The binder covered a surface of a histidine triad (HIT) family protein made up of a short helix near the N-terminus, the loops on either side of it, and two loops from later in the chain. Hydrophobic side chains lay among charged and polar ones across this patch. All structures and outcomes reported here were computed from a structural model and, although plausible, have not been checked by experiment.

Target sequence: MAEDCIFCRIVAGDIPGRIVAETDHAVAFLDANPLAPGHTLVVPREHYARLDEIPSDEAADLFGAVHDITDSVEAAVDADAVSIGINDGEAAGQEVPHTHVHLVPRFEGDGGGPFHAINPNSEQPSDAELDEIADAIRDA

Starting sequence of the 69-residue minibinder: SGRFRLYASLLEQYAGQGRNASSEEEFDRYFEIVDIILELAEKSGFSEEELEYFDEVREENLEAWEARQ

The predicted pose of the binder on its target:
């Protein structure tokens, strides 16, 4: 448990959160500054800043918790859909260095964008660049 | 920033609950939480202006509580 982490303090109960689910390795609680009604964060119990720091069994439990609670979040606020995502790293906009999965309820006409709207100025890679990237991912 | 809004929202929530407490014991419980958040904020790399805002949230709600006594 990291004493300088606000999410660790919420998980520990030092700062009361609105806890909505718990598993062996994950805790879900409402975002204090929600983007939409029912905006929920699902976090590992232990302090891992980045996704790749999470041991595989704990990561499986974390994403299992996401899977299990999503319908409840959607139903609780009568949402039409849920956007699910992680900002993993400062360049992606991560501001709390404790991995957290966002569950953001969506409503028809809410004006929000899909994930493919991230960085709309991206250039299309060539076929050769795609092949090189695919090789690099496999070799990493 | 999202991090600033997170801290601000939590401070405003608990300091607000403290100002509206029905007893000194209840006020003290909420302000213990407020002080935990402020301690974290001091360690979290916020600017001097951001920290001043957090302190103002605490102070304004403390003054409001005291005025109700």
């Amino acid at each position: 448990m990291a004493e300088d982490c606000i999410f660790c303090r919420i998980v520990a109960g030092d700062i009361p959160g609105r806890i909505v689910a718990e598993t062996d390795h994950a805790v879900a609680f409402l975002d204090a500054n929600p983007l939409a009604p029912g905006h929920t964060l699902v976090v590992p119990r232990e302090h891992y800043a980045r996704l790749d720091e999470i041991p595989s069994d704990e990561a499986a439990d974390l994403f299992g918790a996401v899977h299990d609670i999503t319908d409840s979040v959607e139903a609780a606020v009568d949402a039409d859909a849920v956007s699910i995502g992680i900002n993993d790293g400062e360049a992606a906009g991560q501001e709390v260095p404790h991995t957290h999965v966002h569950l953001v309820p969506r409503f028809e006409g809410d004006g929000g964008g899909p994930f493919h709207a991230i960085n709309p100025n991206s250039e299309q890679p060539s076929d050769a660049e795609l092949d090189e990237i695919a090789d690099a991912i496999r070799d990493a | 920033s999202g991090r600033f809004r997170l801290y601000a929202s939590l401070l405003e929530q608990y300091a607000g609950q403290g100002r509206n407490a029905s007893s000194e014991e209840e006020f003290d419980r909420y302000f213990e939480i407020v002080d935990i958040i402020l301690e974290l904020a001091e360690k979290s790399g916020f600017s001097e202006e951001e920290l001043e805002y957090f302190d103002e949230v605490r102070e304004e709600n403390l003054e409001a509580w005291e005025a109700r006594q």

Initially, the binder's first helix lay against target Ile6, Phe7, Pro16, Ala32 and Asn33, its second helix covered Asp4, Ile6, Arg9 and Asp14 to Pro16, and its N-terminal loop reached Glu95. Each candidate was made from, and compared with, the best design so far, called the template.

Candidate 1, I33M+I36H in the second helix, scored far below the template. Binder Ile33 had rested on target Ile15 and Pro16, and Ile36 on target Asp14 and Ile15. The candidate could not be placed reliably on the target. Flexible methionine and polar histidine may have fitted this loop less well than the isoleucines, but their effects were not separated.

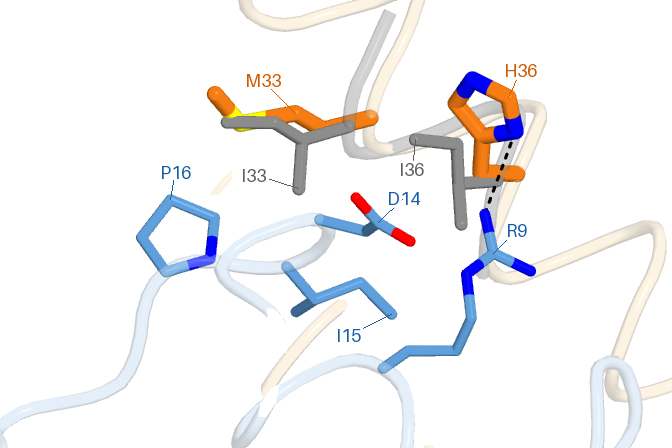
I33M+I36H near target Arg9, Asp14, Ile15 and Pro16, with old side chains in gray, new ones in orange and target residues in blue. In every panel, a dashed line is a polar contact in that particular model; only those that persist from model to model count as bonds in the text.

Candidate 2, I33V, scored about level with the template and was not retained. Valine kept the contacts with target Ile15 and Pro16, suggesting that a slightly smaller branched hydrophobic residue sufficed.

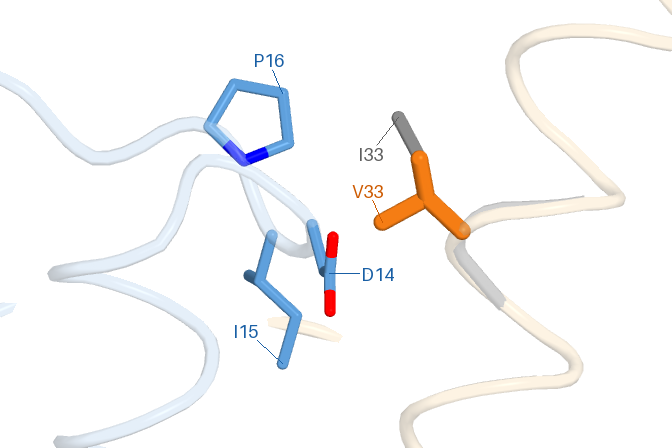
I33V beside target Asp14, Ile15 and Pro16.

In candidate 3, L10R+Y14F in the first helix left predicted affinity essentially unchanged, and the template stood. Binder Phe14 still touched target Pro16 but lacked the hydroxyl needed to hydrogen-bond to its backbone. Binder Arg10 bonded to that backbone instead, keeping leucine's contact with target Ala32 but not Ile6. Binder Leu6 gained contact with target Ile6, while Ser9 exchanged packing against target Ala32 for a hydrogen bond to Asn33. These changes may have offset one another.

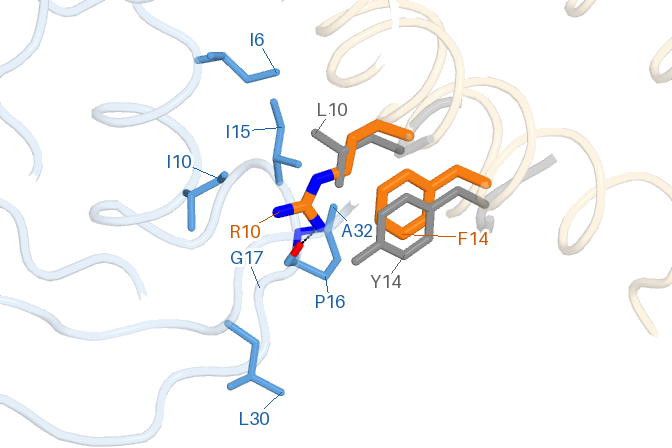
L10R+Y14F among target Ile6, Ile10, Pro16 and Ala32.

Candidate 4 carried L6Y in the first helix, gave neither a predicted gain nor a loss, and was set aside. Whereas leucine had contacted target Phe7, tyrosine also reached Ile6, Ile10, Asp31 and Ala32. However, binder Arg5 and Ser9 lost their respective contacts with target Asn33 and Ala32, possibly cancelling any benefit of the larger ring.

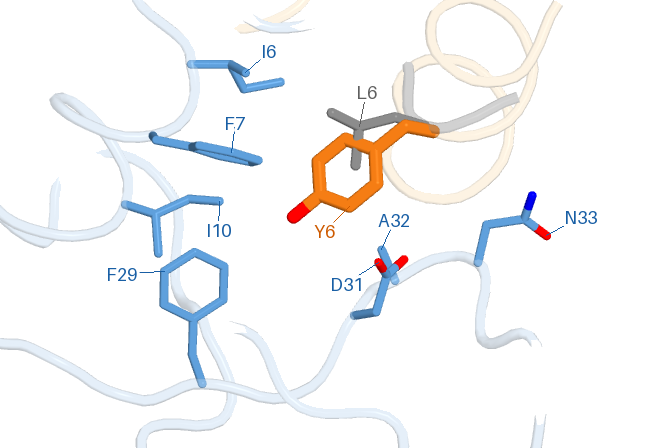
L6Y with target Ile6, Phe7, Ile10, Asp31 and Ala32.

S1R+L40K, candidate 5, produced a large predicted loss. The binder's terminal Ser1 had only grazed target Glu95, whereas Leu40 in the second helix had nestled against target Asp4, Ile6 and Arg9. No dependable binding arrangement emerged. A positive charge beside Ile6 and Arg9 was a plausible cause, although L40K was not tested alone.

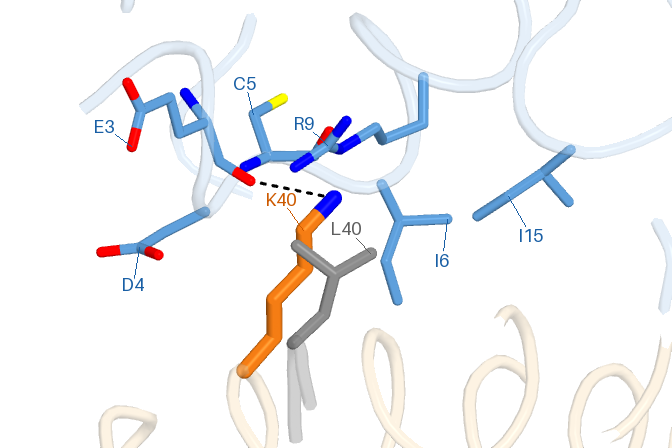
L40K near target Asp4, Ile6 and Arg9.

Candidate 6, I33Q, was expected to reduce affinity sharply. The binder's position on the target became uncertain. Since valine had been tolerated here, the polar amide was probably a poor partner for the nonpolar surfaces of target Ile15 and Pro16.

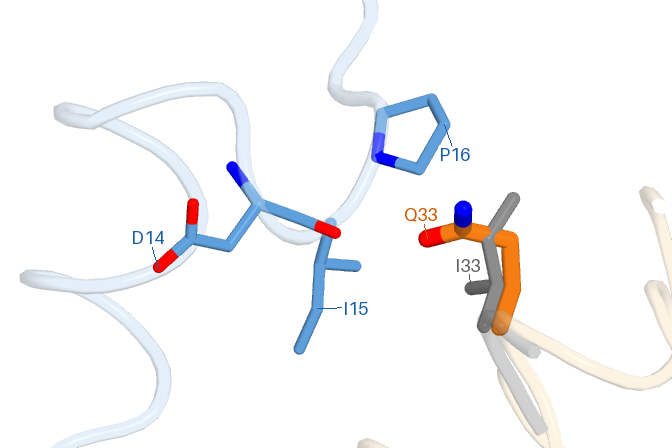
I33Q beside target Asp14, Ile15 and Pro16.

Candidate 7, R3A in the N-terminal loop, scored above the template and replaced it. Arginine had both touched target Glu95 and made a backbone hydrogen bond to it, and alanine kept only the packing. The contacts did not explain the improvement.

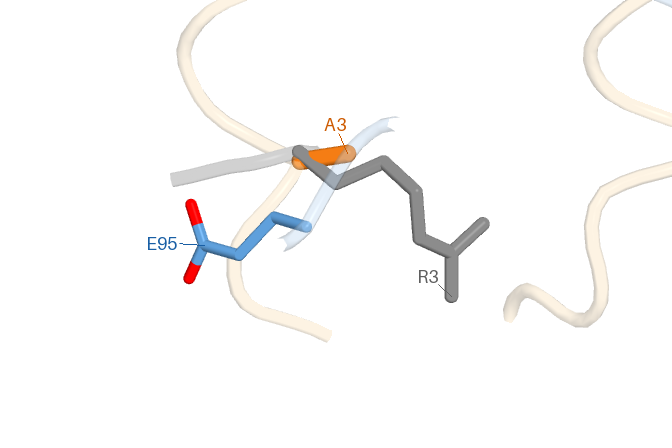
R3A next to target Glu95.

For candidate 8, R5Y+I37M, the predicted loss was large. Binder Tyr5 in the first helix still met target Asn33, and Met37 in the second still met target Ile15. Elsewhere, binder Leu10 lost target Ile6 and binder Ile36 lost target Asp14, while binder Leu6 and Lys43 gained packing against Ile6 and Asp4, respectively. The helices may have settled less favorably, but these modest shifts did not clearly account for so large a loss.

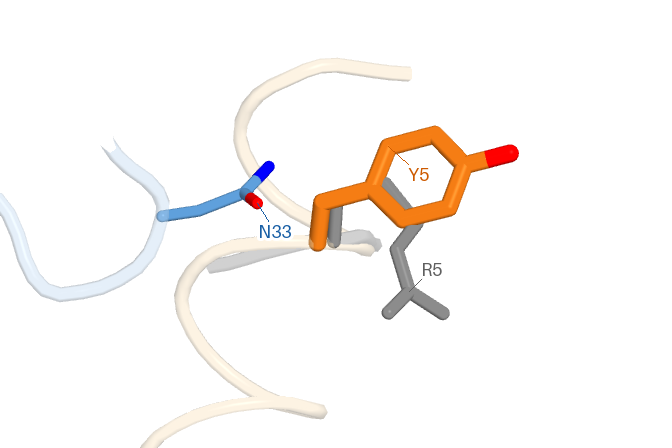
R5Y next to target Asn33.

Candidate 9, R5G+I36L, yielded a predicted gain, and both substitutions joined R3A in the template. Binder Gly5 retained little of arginine's contact with target Asn33, while Leu36 lay against target Asp14 and Ile15 as isoleucine had. Binder Lys43 gained packing against target Asp4, and binder Ile33 lost contact with Ile15. Leucine's shape or greater helix propensity may have helped, but neither substitution could be credited individually.

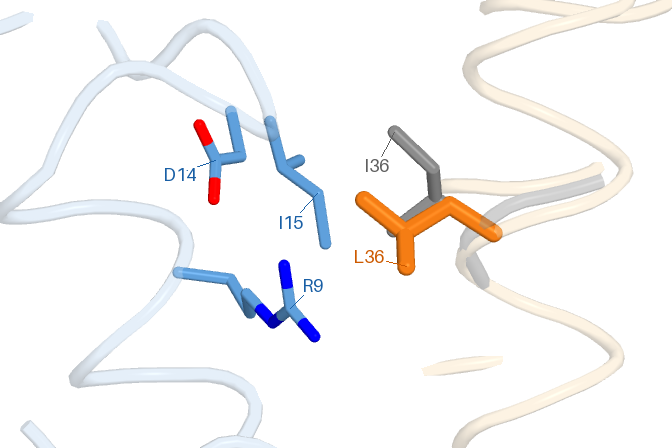
I36L beside target Arg9, Asp14 and Ile15.

With L40A, candidate 10 scored far below the template. Alanine scarcely reached target Asp4 and Ile6 and no longer met Arg9. New packing of binder Ile37 against target Ile6, and a salt bridge from binder Glu39 to target Arg9, did not compensate. This single substitution suggested that leucine's nonpolar bulk was important here.

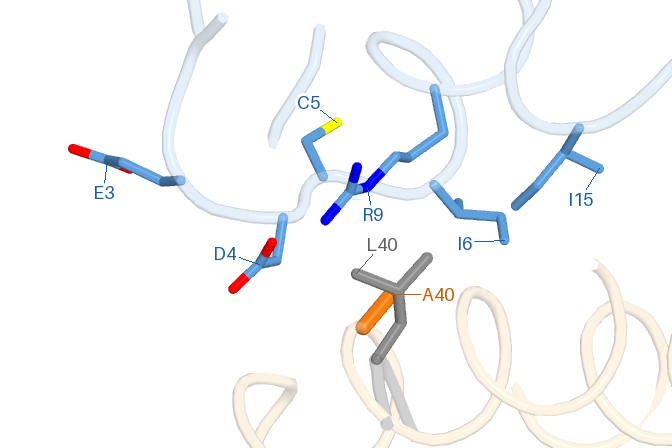
L40A near target Asp4, Ile6 and Arg9.

Candidate 11 combined L40F+K43Q in the second helix and was expected to reduce affinity greatly. Binder Phe40 contacted target Asp4, Cys5 and Arg9 but, unlike leucine, missed Ile6. Binder Gln43 lost lysine's packing and salt bridge with target Asp4. A poorly fitting ring, the missing charge pair or both could have been responsible.

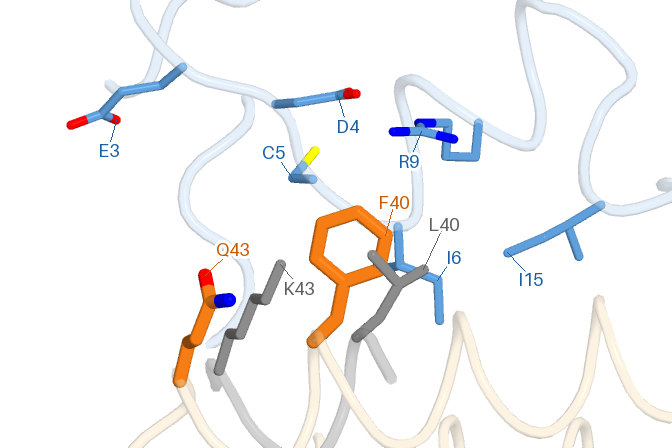
L40F+K43Q with target Asp4, Cys5, Ile6 and Arg9.

L6V, candidate 12, brought a predicted loss. Leucine had rested against target Phe7, whereas valine only brushed Phe7 and Asn33. Given that tyrosine had been tolerated, the position appeared to need enough length to reach the target's aromatic ring.

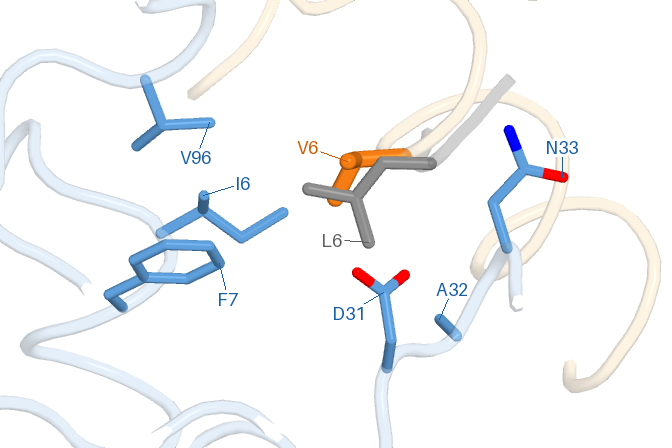
L6V among target Ile6, Phe7, Asn33 and Val96.

Candidate 13, I33N+L40K, scored far below the template. Binder Ile33 had been in contact with target Pro16, and Leu40 with target Asp4, Ile6 and Arg9. With both replaced, no reliable complex was modelled. This agreed with the earlier losses involving polar residues at these positions, without showing the share of each.

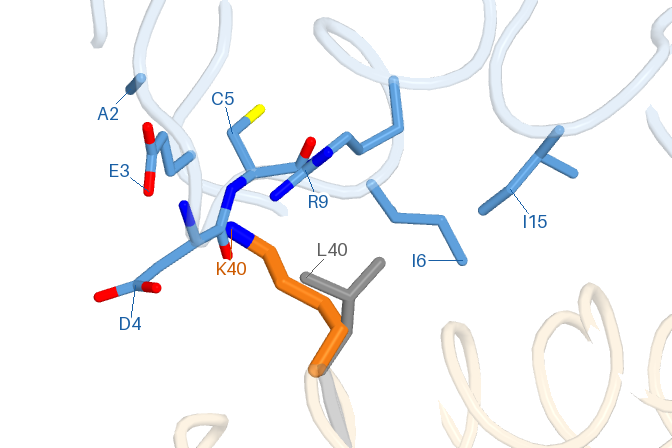
L40K near target Asp4, Ile6 and Arg9, with the candidate superimposed on the template's pose.

Candidate 14, L10W+Q13E in the first helix, was expected to reduce affinity. Tryptophan preserved leucine's contacts with target Ile6 and Ala32 and added Ile10 and Phe29. Binder Glu13 formed a salt bridge with target Arg18, which glutamine had hardly reached, and binder Ser9 gained a hydrogen bond to the backbone of target Ala32. These added contacts left the loss unexplained, although crowding or the cost of desolvating glutamate might have contributed.

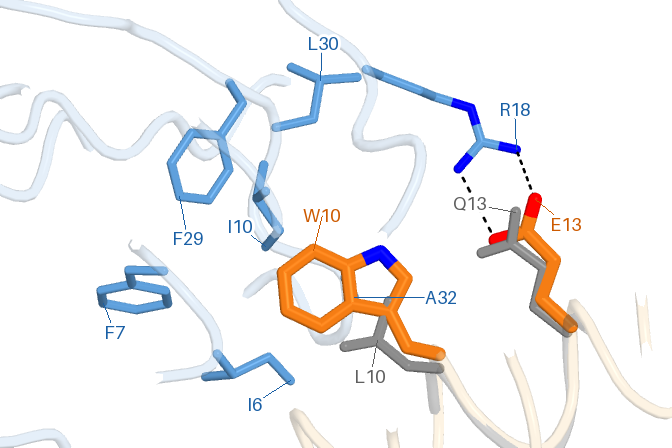
L10W+Q13E with target Ile6, Ile10, Arg18, Phe29 and Ala32.

Candidate 15, Y14N+S44N, was expected to enhance affinity and became the template. Binder Asn14 gave up tyrosine's hydrogen bond and most of its contact with target Pro16. In the loop after the second helix, binder Asn44 hydrogen-bonded to the backbone of target Asp4, where serine had made no lasting contact. Binder Gln13 also gained a bond to the backbone of target Ala32. The new bonds may have outweighed what was lost, but the substitutions were assessed only together.

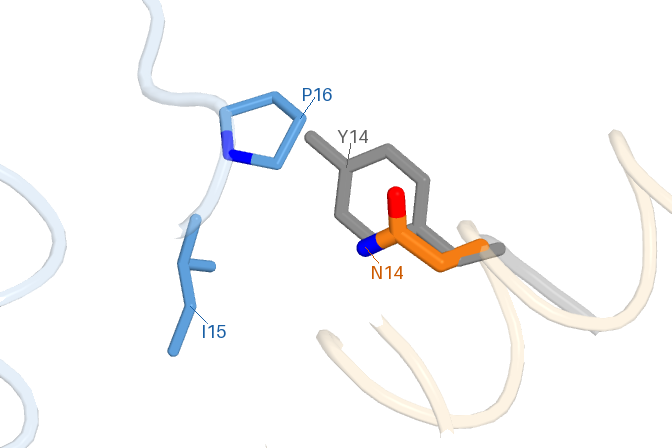
Y14N beside target Ile15 and Pro16.

Candidate 16, G2P+E59R, made no appreciable difference to predicted affinity and was not adopted. Proline in the N-terminal loop lay against target Glu95, which glycine had only skimmed, while position 59 in the third helix made no persistent target contact with either side chain. The bond from binder Gln13 to target Ala32 disappeared, perhaps balancing the added packing.

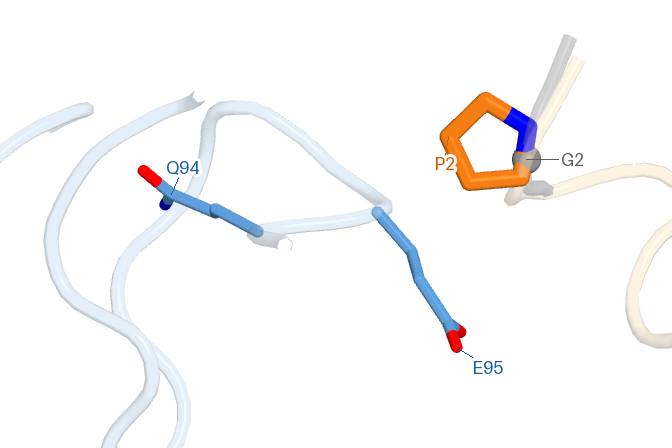
G2P next to target Gln94 and Glu95.

The best design overall was candidate 15, carrying R3A+R5G+Y14N+I36L+S44N. It scored far above the starting design, and its interface was modelled with confidence.

Final sequence: SGAFGLYASLLEQNAGQGRNASSEEEFDRYFEIVDLILELAEKNGFSEEELEYFDEVREENLEAWEARQ

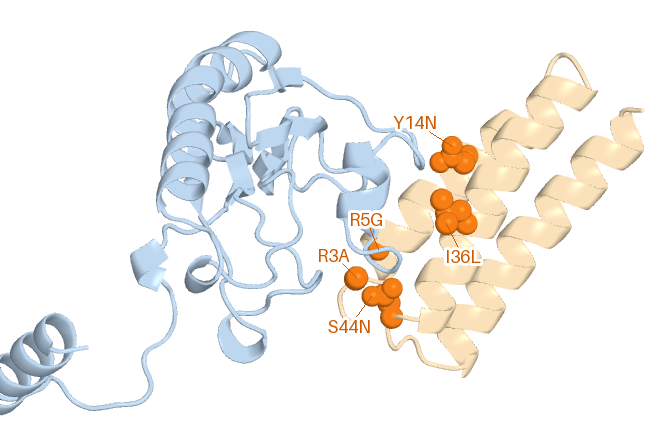
The final complex, with the target in pale blue, the binder in pale orange and side chains that differ from the start as orange spheres.

Taken together, the predictions favored medium-sized aliphatic side chains along the binder's second helix: leucine at position 40 against target Asp4 and Ile6, and isoleucine or valine at 33 against target Ile15 and Pro16. Binder Leu36 and Ile37 completed the cover of Ile15. In the first helix, position 6 appeared to need the reach of leucine or tyrosine to meet target Phe7, while binder Tyr7 and Leu10 covered target Ile6. Alanine was preferred to arginine at position 3, beside target Glu95. The best design also paired binder Lys43 with the charge of target Asp4 and directed the amides of binder Asn44 and Gln13 to the target backbone, although these interactions were not tested singly.

The predictions disfavored a polar residue at position 33 and shortened side chains at 6 and 40. Lysine or phenylalanine at 40, I33M+I36H, R5Y+I37M and L10W+Q13E also fared poorly, on the evidence of paired substitutions only. Larger side chains that added contacts did not by themselves ensure a predicted gain.